Q: The target is a bacterial anti-sigma factor antagonist: MSVKANVRNDEETIEIEVSGRFDFNVHREFREAYENIDQKIEHPKYIINLGGTDYMDSSALGMLLLLREYAGGNGANIAITKCREEIKEILNISNFHLLFNVESVTH
The starting nanobody, numbered sequentially along its chain, is: QLQLVESGGGLVQAGGSMRLSCAASRNIDNYRVGWHRQAPGKQRELVAKIFRRGTYYADSVKGRFTISRDNTKNTVYLQMNSLKVEDTAVYYCAAYSNGEREYYWGQGTQVTVSS

The two are predicted to dock like this:
């Protein structure tokens, strides 16, 4: 599957991994990833791992905004991690670093 | 400020059914709303939770309890079937918004299951 979701070891963080193309074709899979995973978490935090993402378009930006609204809007705790340089530049140009915690790859 | 009022509790025989209601003072679409219970001498535990399309149930109530919501009435329900003596507790409605990071609690309603 091109979208995978897991609960991290802290039992509070939901990590969603997108592999390959992050475009309209995965919109249902992406929405279901955060809506269906582990509703027992009281105060969910989200990590969007784009380490395997090699393409992202405006549909993906829209999907991230829908997740942000689901996760609590202005108070949402969402990090976007492991972005390749091309993907990070798209996020920066779109000012998503103002809406999400966009993290660099750590070594 | 969000206010929550529970109703529907009471005395019921084991094997019976009961429906709890939690009426909210305003729209709750963006709130995670759950039922918690506290039996005598025990800690409060989450029983069921609903948010958007998602639900959660504790293992002890799966298949017997159903949580639902009616957004036109700002109300969340807990349908409790096949009740057991172990289900005896005060049931509390709670709402949590991840954006506000605040809990709102009702005053609780007593459910007593007799054998």
């Amino acid at each position: 599957m091109s979208v995978k979701a897991n609960v991290r070891n802290d039992e509070e963080t939901i990590e969603i991994e997108v592999s390959g193309r992050f475009d309209f074709n995965v919109h249902r899979e992406f929405r279901e990833a955060y809506e269906n995973i582990d509703q027992k978490i009281e105060h969910p935090k989200y990590i969007i791992n784009l380490g395997g993402t090699d393409y992202m378009d405006s549909s993906a930006l829209g999907m991230l905004l829908l997740l942000r609204e689901y996760a609590g809007g202005n108070g949402a705790n969402i990090a976007i991690t492991k972005c390749r340089e091309e993907i990070k530049e798209i996020l920066n140009i779109s000012n998503f670093h103002l809406l999400f915690n966009v993290e660099s790859v750590t070594h | 400020q969000l206010q929550l009022v529970e109703s529907g509790g009471g005395l019921v025989q084991a094997g019976g059914s009961m429906r709890l209601s939690c009426a909210a003072s305003r729209n709750i679409d963006n709130y995670r709303v759950g039922w918690h219970r506290q039996a005598p001498g025990k800690q409060r535990e989450l029983v069921a939770k609903i948010f958007r399309r998602g639900t959660y149930y504790a293992d002890s109530v799966k298949g017997r309890f159903t949580i639902s919501r009616d957004n036109t009435k700002n109300t969340v329900y807990l349908q409790m079937n096949s009740l057991k003596v172990e289900d005896t507790a005060v049931y509390y409605c709670a709402a949590y918004s991840n954006g506000e990071r605040e809990y709102y609690w009702g005053q609780g309603t007593q459910v007593t299951v007799s054998s």

A: All structures and binding effects here are predictions from computed interfaces, not measurements.

Q: Does the nanobody variant R32->Q + R52->I + Y56->V lose or gain affinity relative to the starting design, our reference?

A: It is predicted to lose affinity. In the reference, R32 in CDR1 rests against target P44, while in CDR2, R52 lies against target Y70 and Y56 against target Q39 and K40. The shorter replacements may not reach those partners, but the variant has no reliable pose, and no single mutation can be blamed.

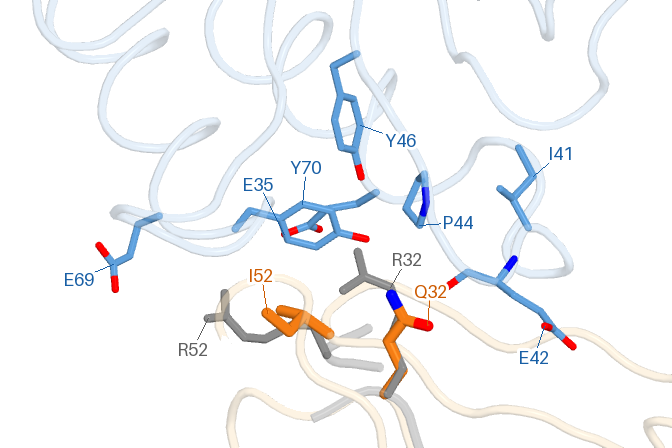
R32->Q + R52->I overlaid on the reference pose near target P44, E69 and Y70, with old side chains gray, new ones orange and target residues blue. Dashes in these pictures mark polar contacts in a single prediction; the text counts only contacts that most of the models share.

Q: True or false: compared with the reference, Y56->G + N98->D + G99->A changes binding very little.

A: False; predicted binding deteriorates. The nanobody gives up the ring that covers target Q39 and K40. In CDR3, N98 hydrogen bonds to the target backbone at P44 and A71, and aspartate lacks its amide donor. Alanine adds bulk where G99 grazes target G72 and G75. Any of these could contribute.

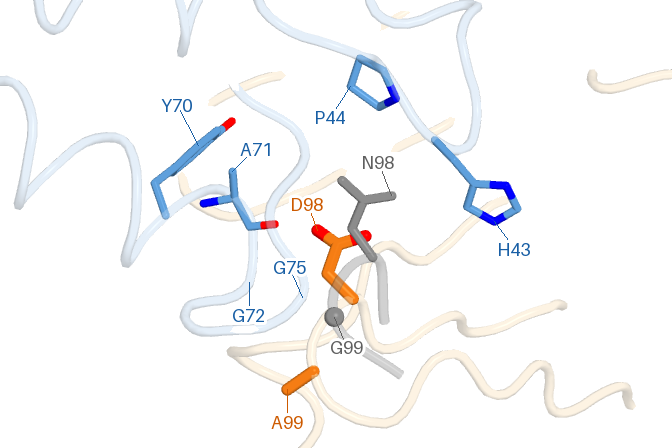
N98->D + G99->A beside target P44, A71, G72 and G75.

Q: What happens to binding if we go with Y103->D?

A: Modelled binding gets weaker. Y103 in CDR3 hydrogen bonds to target E42 and leans on target H43. Aspartate removes the ring and brings a negative charge toward that glutamate, probably a poor match.

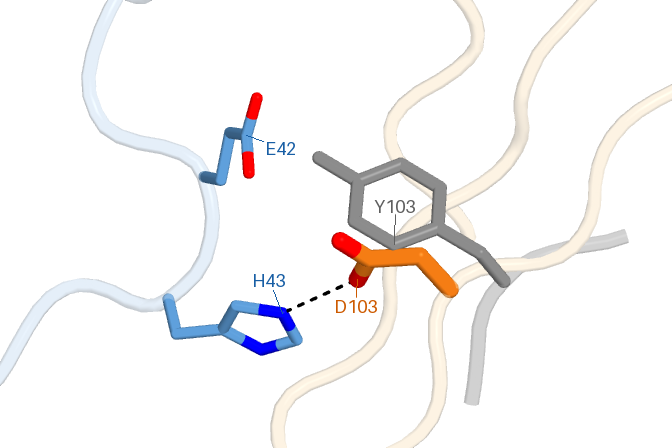
Y103->D with target E42 and H43.

Q: Would R101->S tighten or loosen the grip on the target?

A: Loosen it, by prediction. R101 in CDR3 donates a hydrogen bond to the backbone of target G75, and serine is likely too short to do the same.

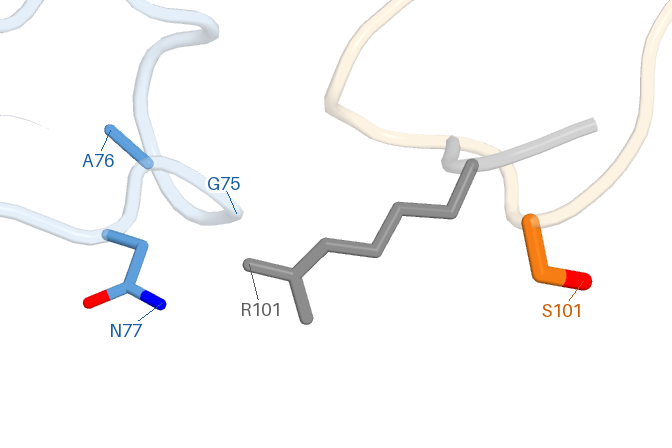
R101->S overlaid on the reference pose near target G75, A76 and N77.

Q: After G99->R, does binding go down?

A: Yes, it is expected to go down. Nanobody G99 only brushes target G72 and G75. A bulky arginine may crowd that spot or distort CDR3, though its placement is uncertain.

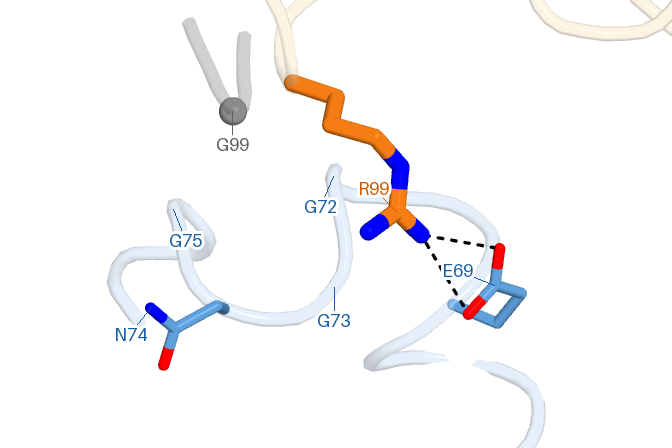
G99->R near target E69 and G72 through G75.

Q: Does G99->T lose or gain affinity against the reference?

A: It loses predicted affinity. Threonine is much smaller than arginine but branches close to the backbone. Both results suggest that glycine's small size or flexibility suits the approach to target G72 and G75.

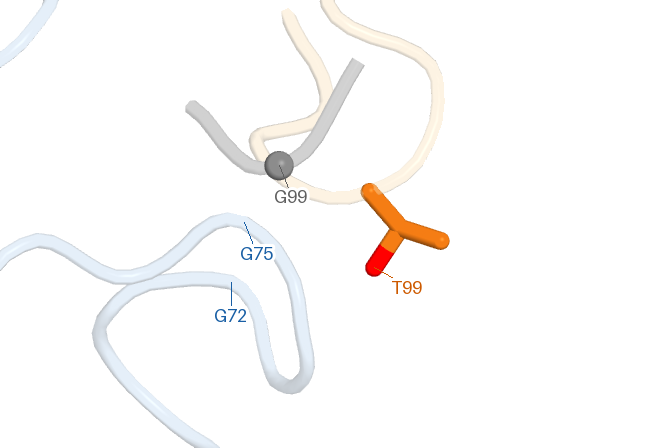
G99->T beside target G72 and G75.

Q: True or false: Y96->L makes little difference to binding.

A: False; computed binding improves, and this variant becomes the reference. Y96 in CDR3 sits against target H43, which leucine hardly reaches. The gains appear elsewhere: nanobody R52 forms a salt bridge with target E69, and nanobody N98 trades its hydrogen bond to the target backbone at A71 for bonds at E69 and Y70. The smaller side chain may let the loops settle differently.

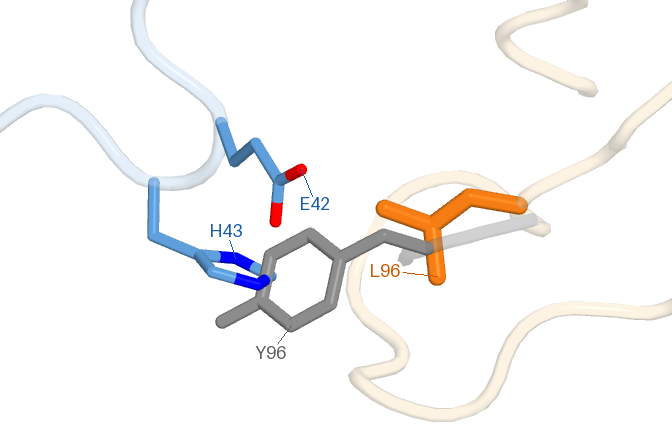
Y96->L with target E42 and H43.

Q: With L96 in place, what does Y103->D do?

A: Predicted binding gets much weaker. Here the tyrosine both hydrogen bonds to target E42 and lies against it. Aspartate would replace that pairing with neighbouring negative charges, which plausibly repel.

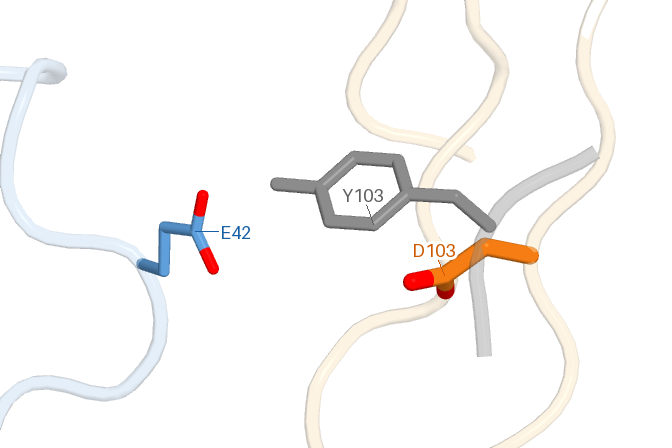
Y103->D overlaid on the reference pose beside target E42.

Q: Would S97->D tighten or loosen the grip?

A: It is predicted to loosen it. S97 in CDR3 has no consistent contact with the target, so the contacts don't explain this loss.

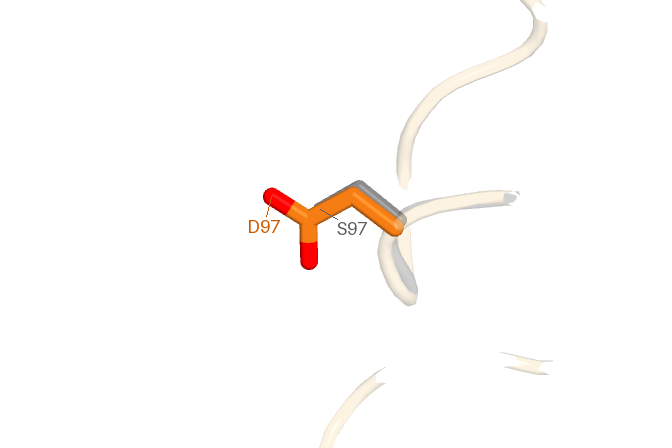
S97->D, with no target residue near enough to draw.

Q: Does binding drop after Y56->S?

A: Yes, modelled binding drops sharply. The tyrosine ring lies across target Q39 and K40. Serine keeps a hydroxyl but little of that surface, so this step, which changes position 56 alone, points to the value of the ring's packing.

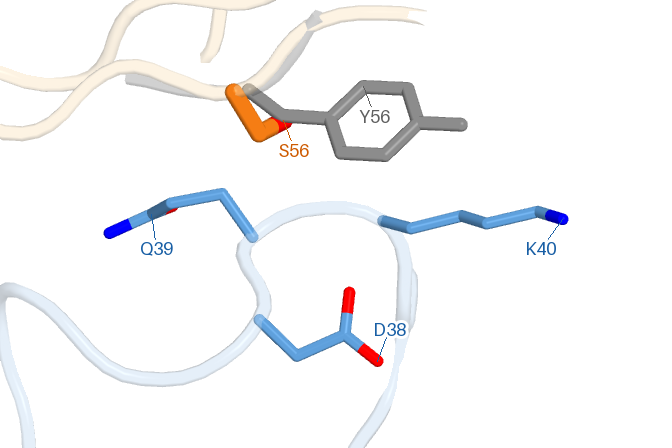
Y56->S overlaid on the reference pose near target D38, Q39 and K40.

Q: Is affinity lost or gained with L96->H + S97->D + E100->A?

A: A large loss is predicted. In CDR3, L96 and E100 only skim target H43, and S97 has no steady partner. S97->D is already unfavorable alone, but these sparse contacts don't account for the size of the drop, and the variant can't be placed with confidence.

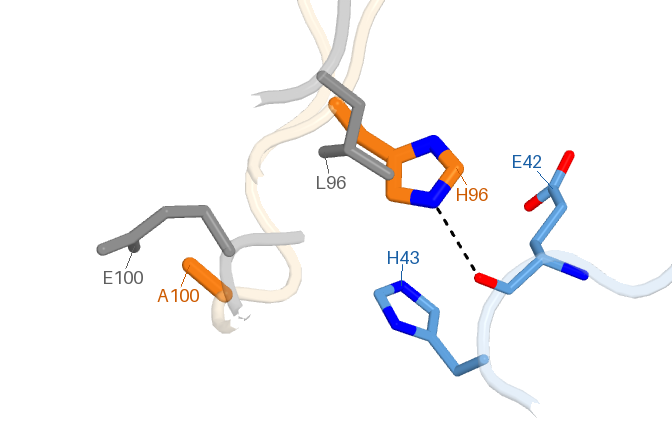
L96->H + E100->A near target E42 and H43.

Q: True or false: S97->D + E100->A + Y103->D leaves binding about the same.

A: False; computed binding deteriorates. The tyrosine that engages target E42 is gone, as is the glutamate that skims target H43. Each aspartate is unfavorable alone, although the contacts don't say why this combination costs less than Y103->D by itself on the same reference.

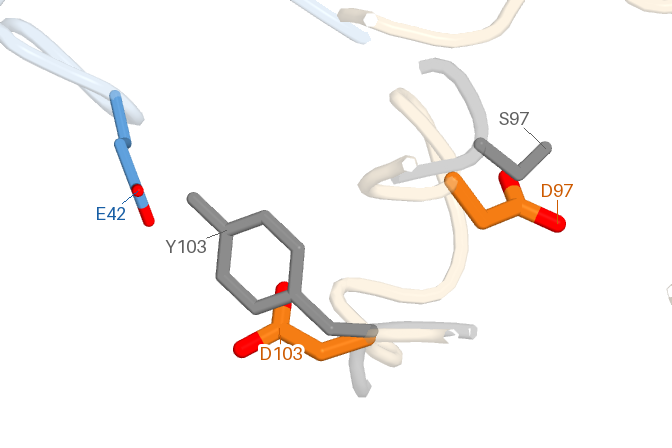
S97->D + Y103->D with target E42.

Q: What happens if we go with E100->L?

A: Binding is expected to get far weaker. Nanobody E100 makes only glancing contact with target H43, too little to explain the result. Its charge or polarity might help maintain the shape of CDR3, but that is conjecture.

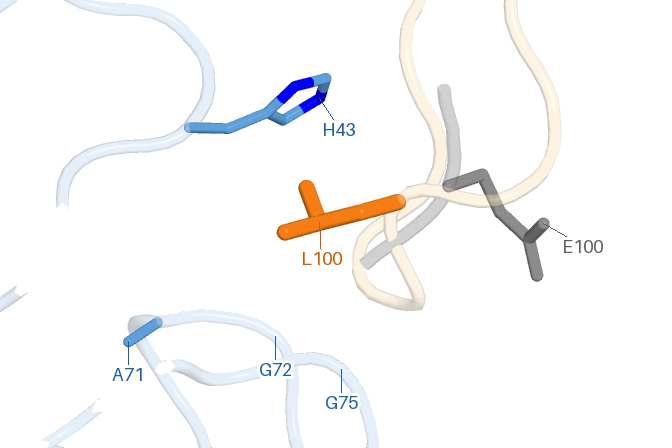
E100->L near target H43, A71, G72 and G75.

Q: Would R101->M tighten or loosen the hold?

A: Loosen it, according to the prediction. In this reference, R101 rests on target H43. Methionine keeps much of the length but lacks the flat, charged guanidinium group, so a long side chain alone seems insufficient here.

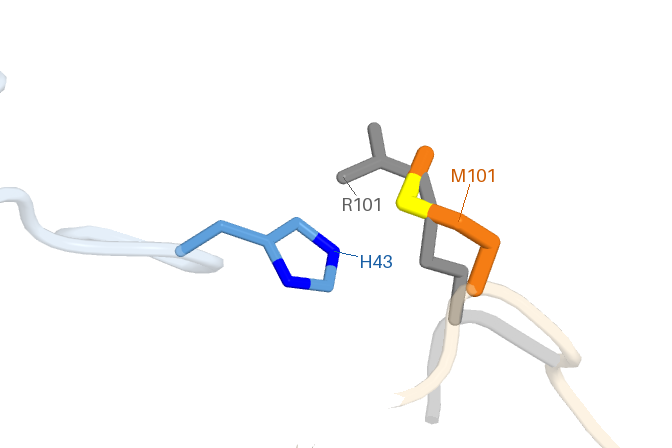
R101->M beside target H43.

Q: After F51->V, does binding go down?

A: Yes, predicted binding falls a long way. F51 in CDR2 presses against Y70 on a target helix. Valine is also hydrophobic, but probably too small to replace that contact between aromatic side chains.

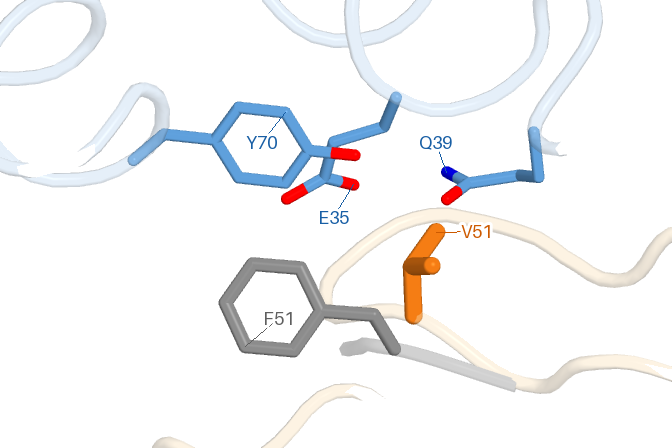
F51->V overlaid on the reference pose near target E35, Q39 and Y70.

Q: Does N30->D + L96->R + R101->T lose or gain affinity?

A: It gains predicted affinity, and all three mutations enter the reference. Where leucine only grazes target H43, R96 lies against it, forms a salt bridge with target E42 and hydrogen bonds to that residue's backbone. Nanobody K49 also gains a salt bridge to E42. Meanwhile, D30 in CDR1 loses the asparagine's faint contact with target E69, and T101 keeps only a trace of the arginine's contact with H43. R96 looks like the main contributor, but no variant isolates it.

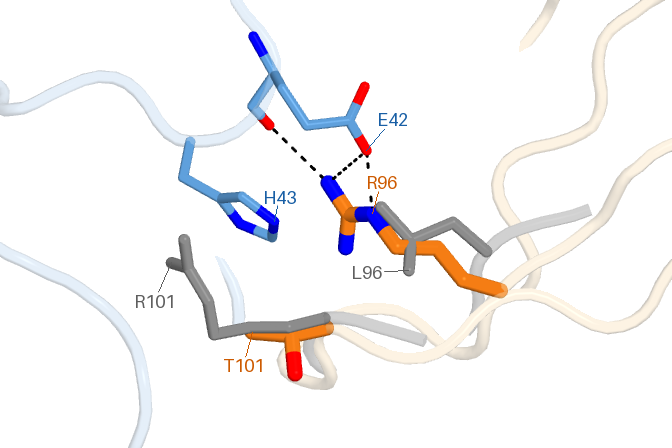
L96->R + R101->T with target E42 and H43.

Q: True or false: R52->Y changes binding very little.

A: False; modelled binding deteriorates. Tyrosine rests on target Y70 just as arginine does, but nanobody R96 loses its packing against target H43. Removing a positive charge near target E69 may also matter.

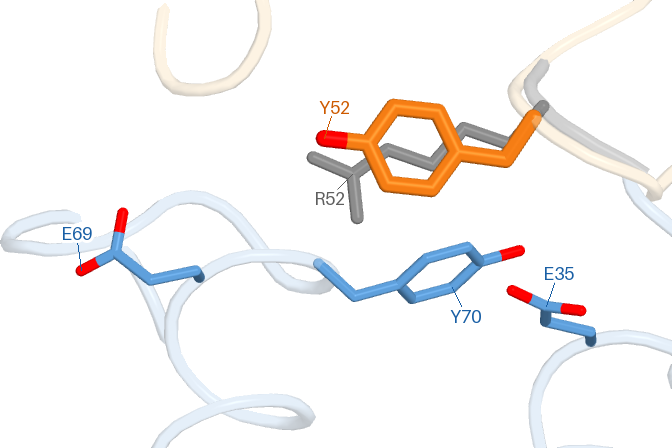
R52->Y near target E35, E69 and Y70.

Q: What happens to binding with K49->R + R53->W + T55->Q?

A: It is predicted to get much weaker. In the reference's CDR2, K49 hydrogen bonds to the backbone of target Q39 and pairs with target E42. R53 lies against target R31 and E35, forming a salt bridge with E35 despite the like charge of R31, and T55 grazes target Q39. Tryptophan cannot keep that bridge, and arginine may fit the lysine's site poorly, but the pose is uncertain and the effects can't be separated.

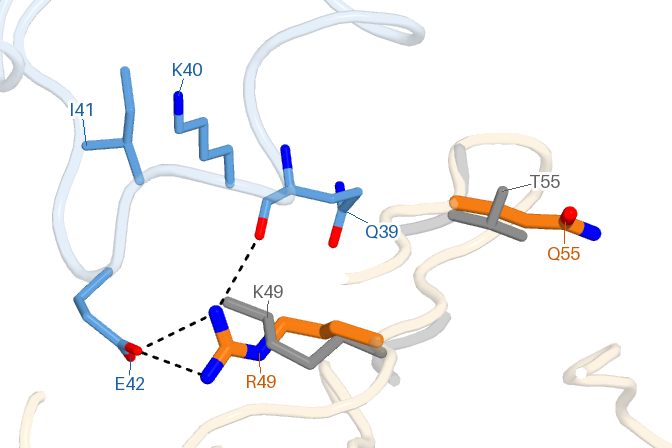
K49->R + T55->Q beside target Q39, K40, I41 and E42.

Q: Would G54->S tighten or loosen the grip?

A: Tighten it, by prediction, so S54 joins the reference. G54 in CDR2 scarcely meets target E35 and Q39. Serine hydrogen bonds to the backbone of target E35 and to target Y70, and fits against Q39. Its small hydroxyl-bearing side chain seems to take up unused polar contacts, outweighing a new close approach between the negative charges of nanobody D30 and target E69.

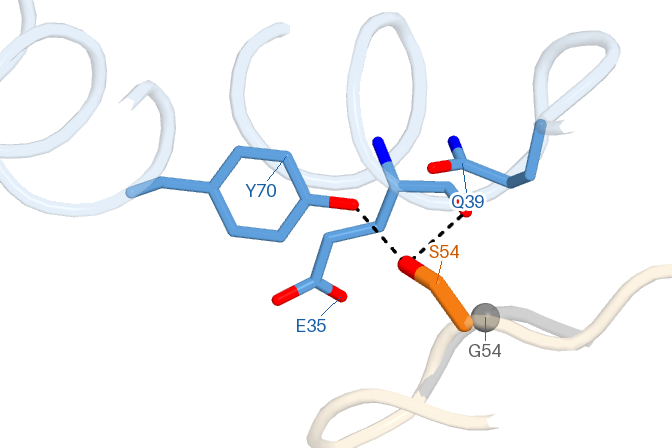
G54->S with target E35, Q39 and Y70.

Q: Which design comes out best overall?

A: The one carrying N30->D + G54->S + Y96->R + R101->T. It is predicted to bind far better than the start, with a confidently modelled interface: QLQLVESGGGLVQAGGSMRLSCAASRNIDDYRVGWHRQAPGKQRELVAKIFRRSTYYADSVKGRFTISRDNTKNTVYLQMNSLKVEDTAVYYCAARSNGETEYYWGQGTQVTVSS

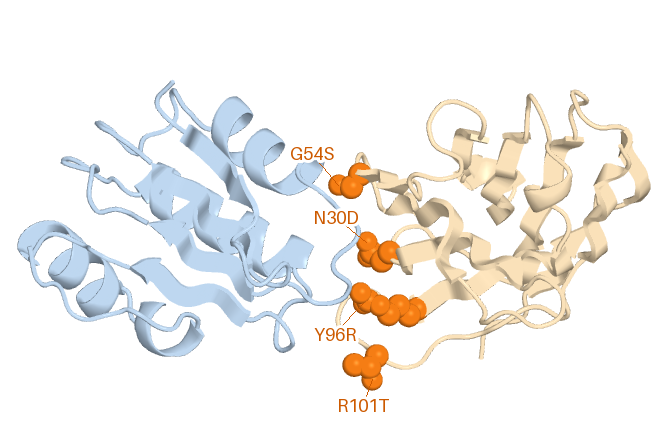
The whole final complex, with the target pale blue, the nanobody pale orange and the side chains that differ from the start as orange spheres.

Q: What does this target want from a binder?

A: The predictions favor positive side chains facing the target's glutamates: nanobody K49 and R96 at E42, R52 at E69, and R53 at E35. They also favor aromatic rings, with nanobody F51 on target Y70, Y56 across target Q39 and K40, and Y103 hydrogen bonding to target E42. Small polar side chains complete the fit: S54 links the target's E35 backbone and Y70, while N98 bonds to the target backbone at E69 and Y70.

They disfavor shrinking those rings, placing aspartate at nanobody position 97 or 103, enlarging G99, or making the mutations E100->L or R52->Y. Position 101 may depend on its surroundings, since serine and methionine each lose alone while threonine is carried along with D30 and R96. Even CDR3 residues with little target contact appear to need care, because several tolerate replacement poorly in the predictions.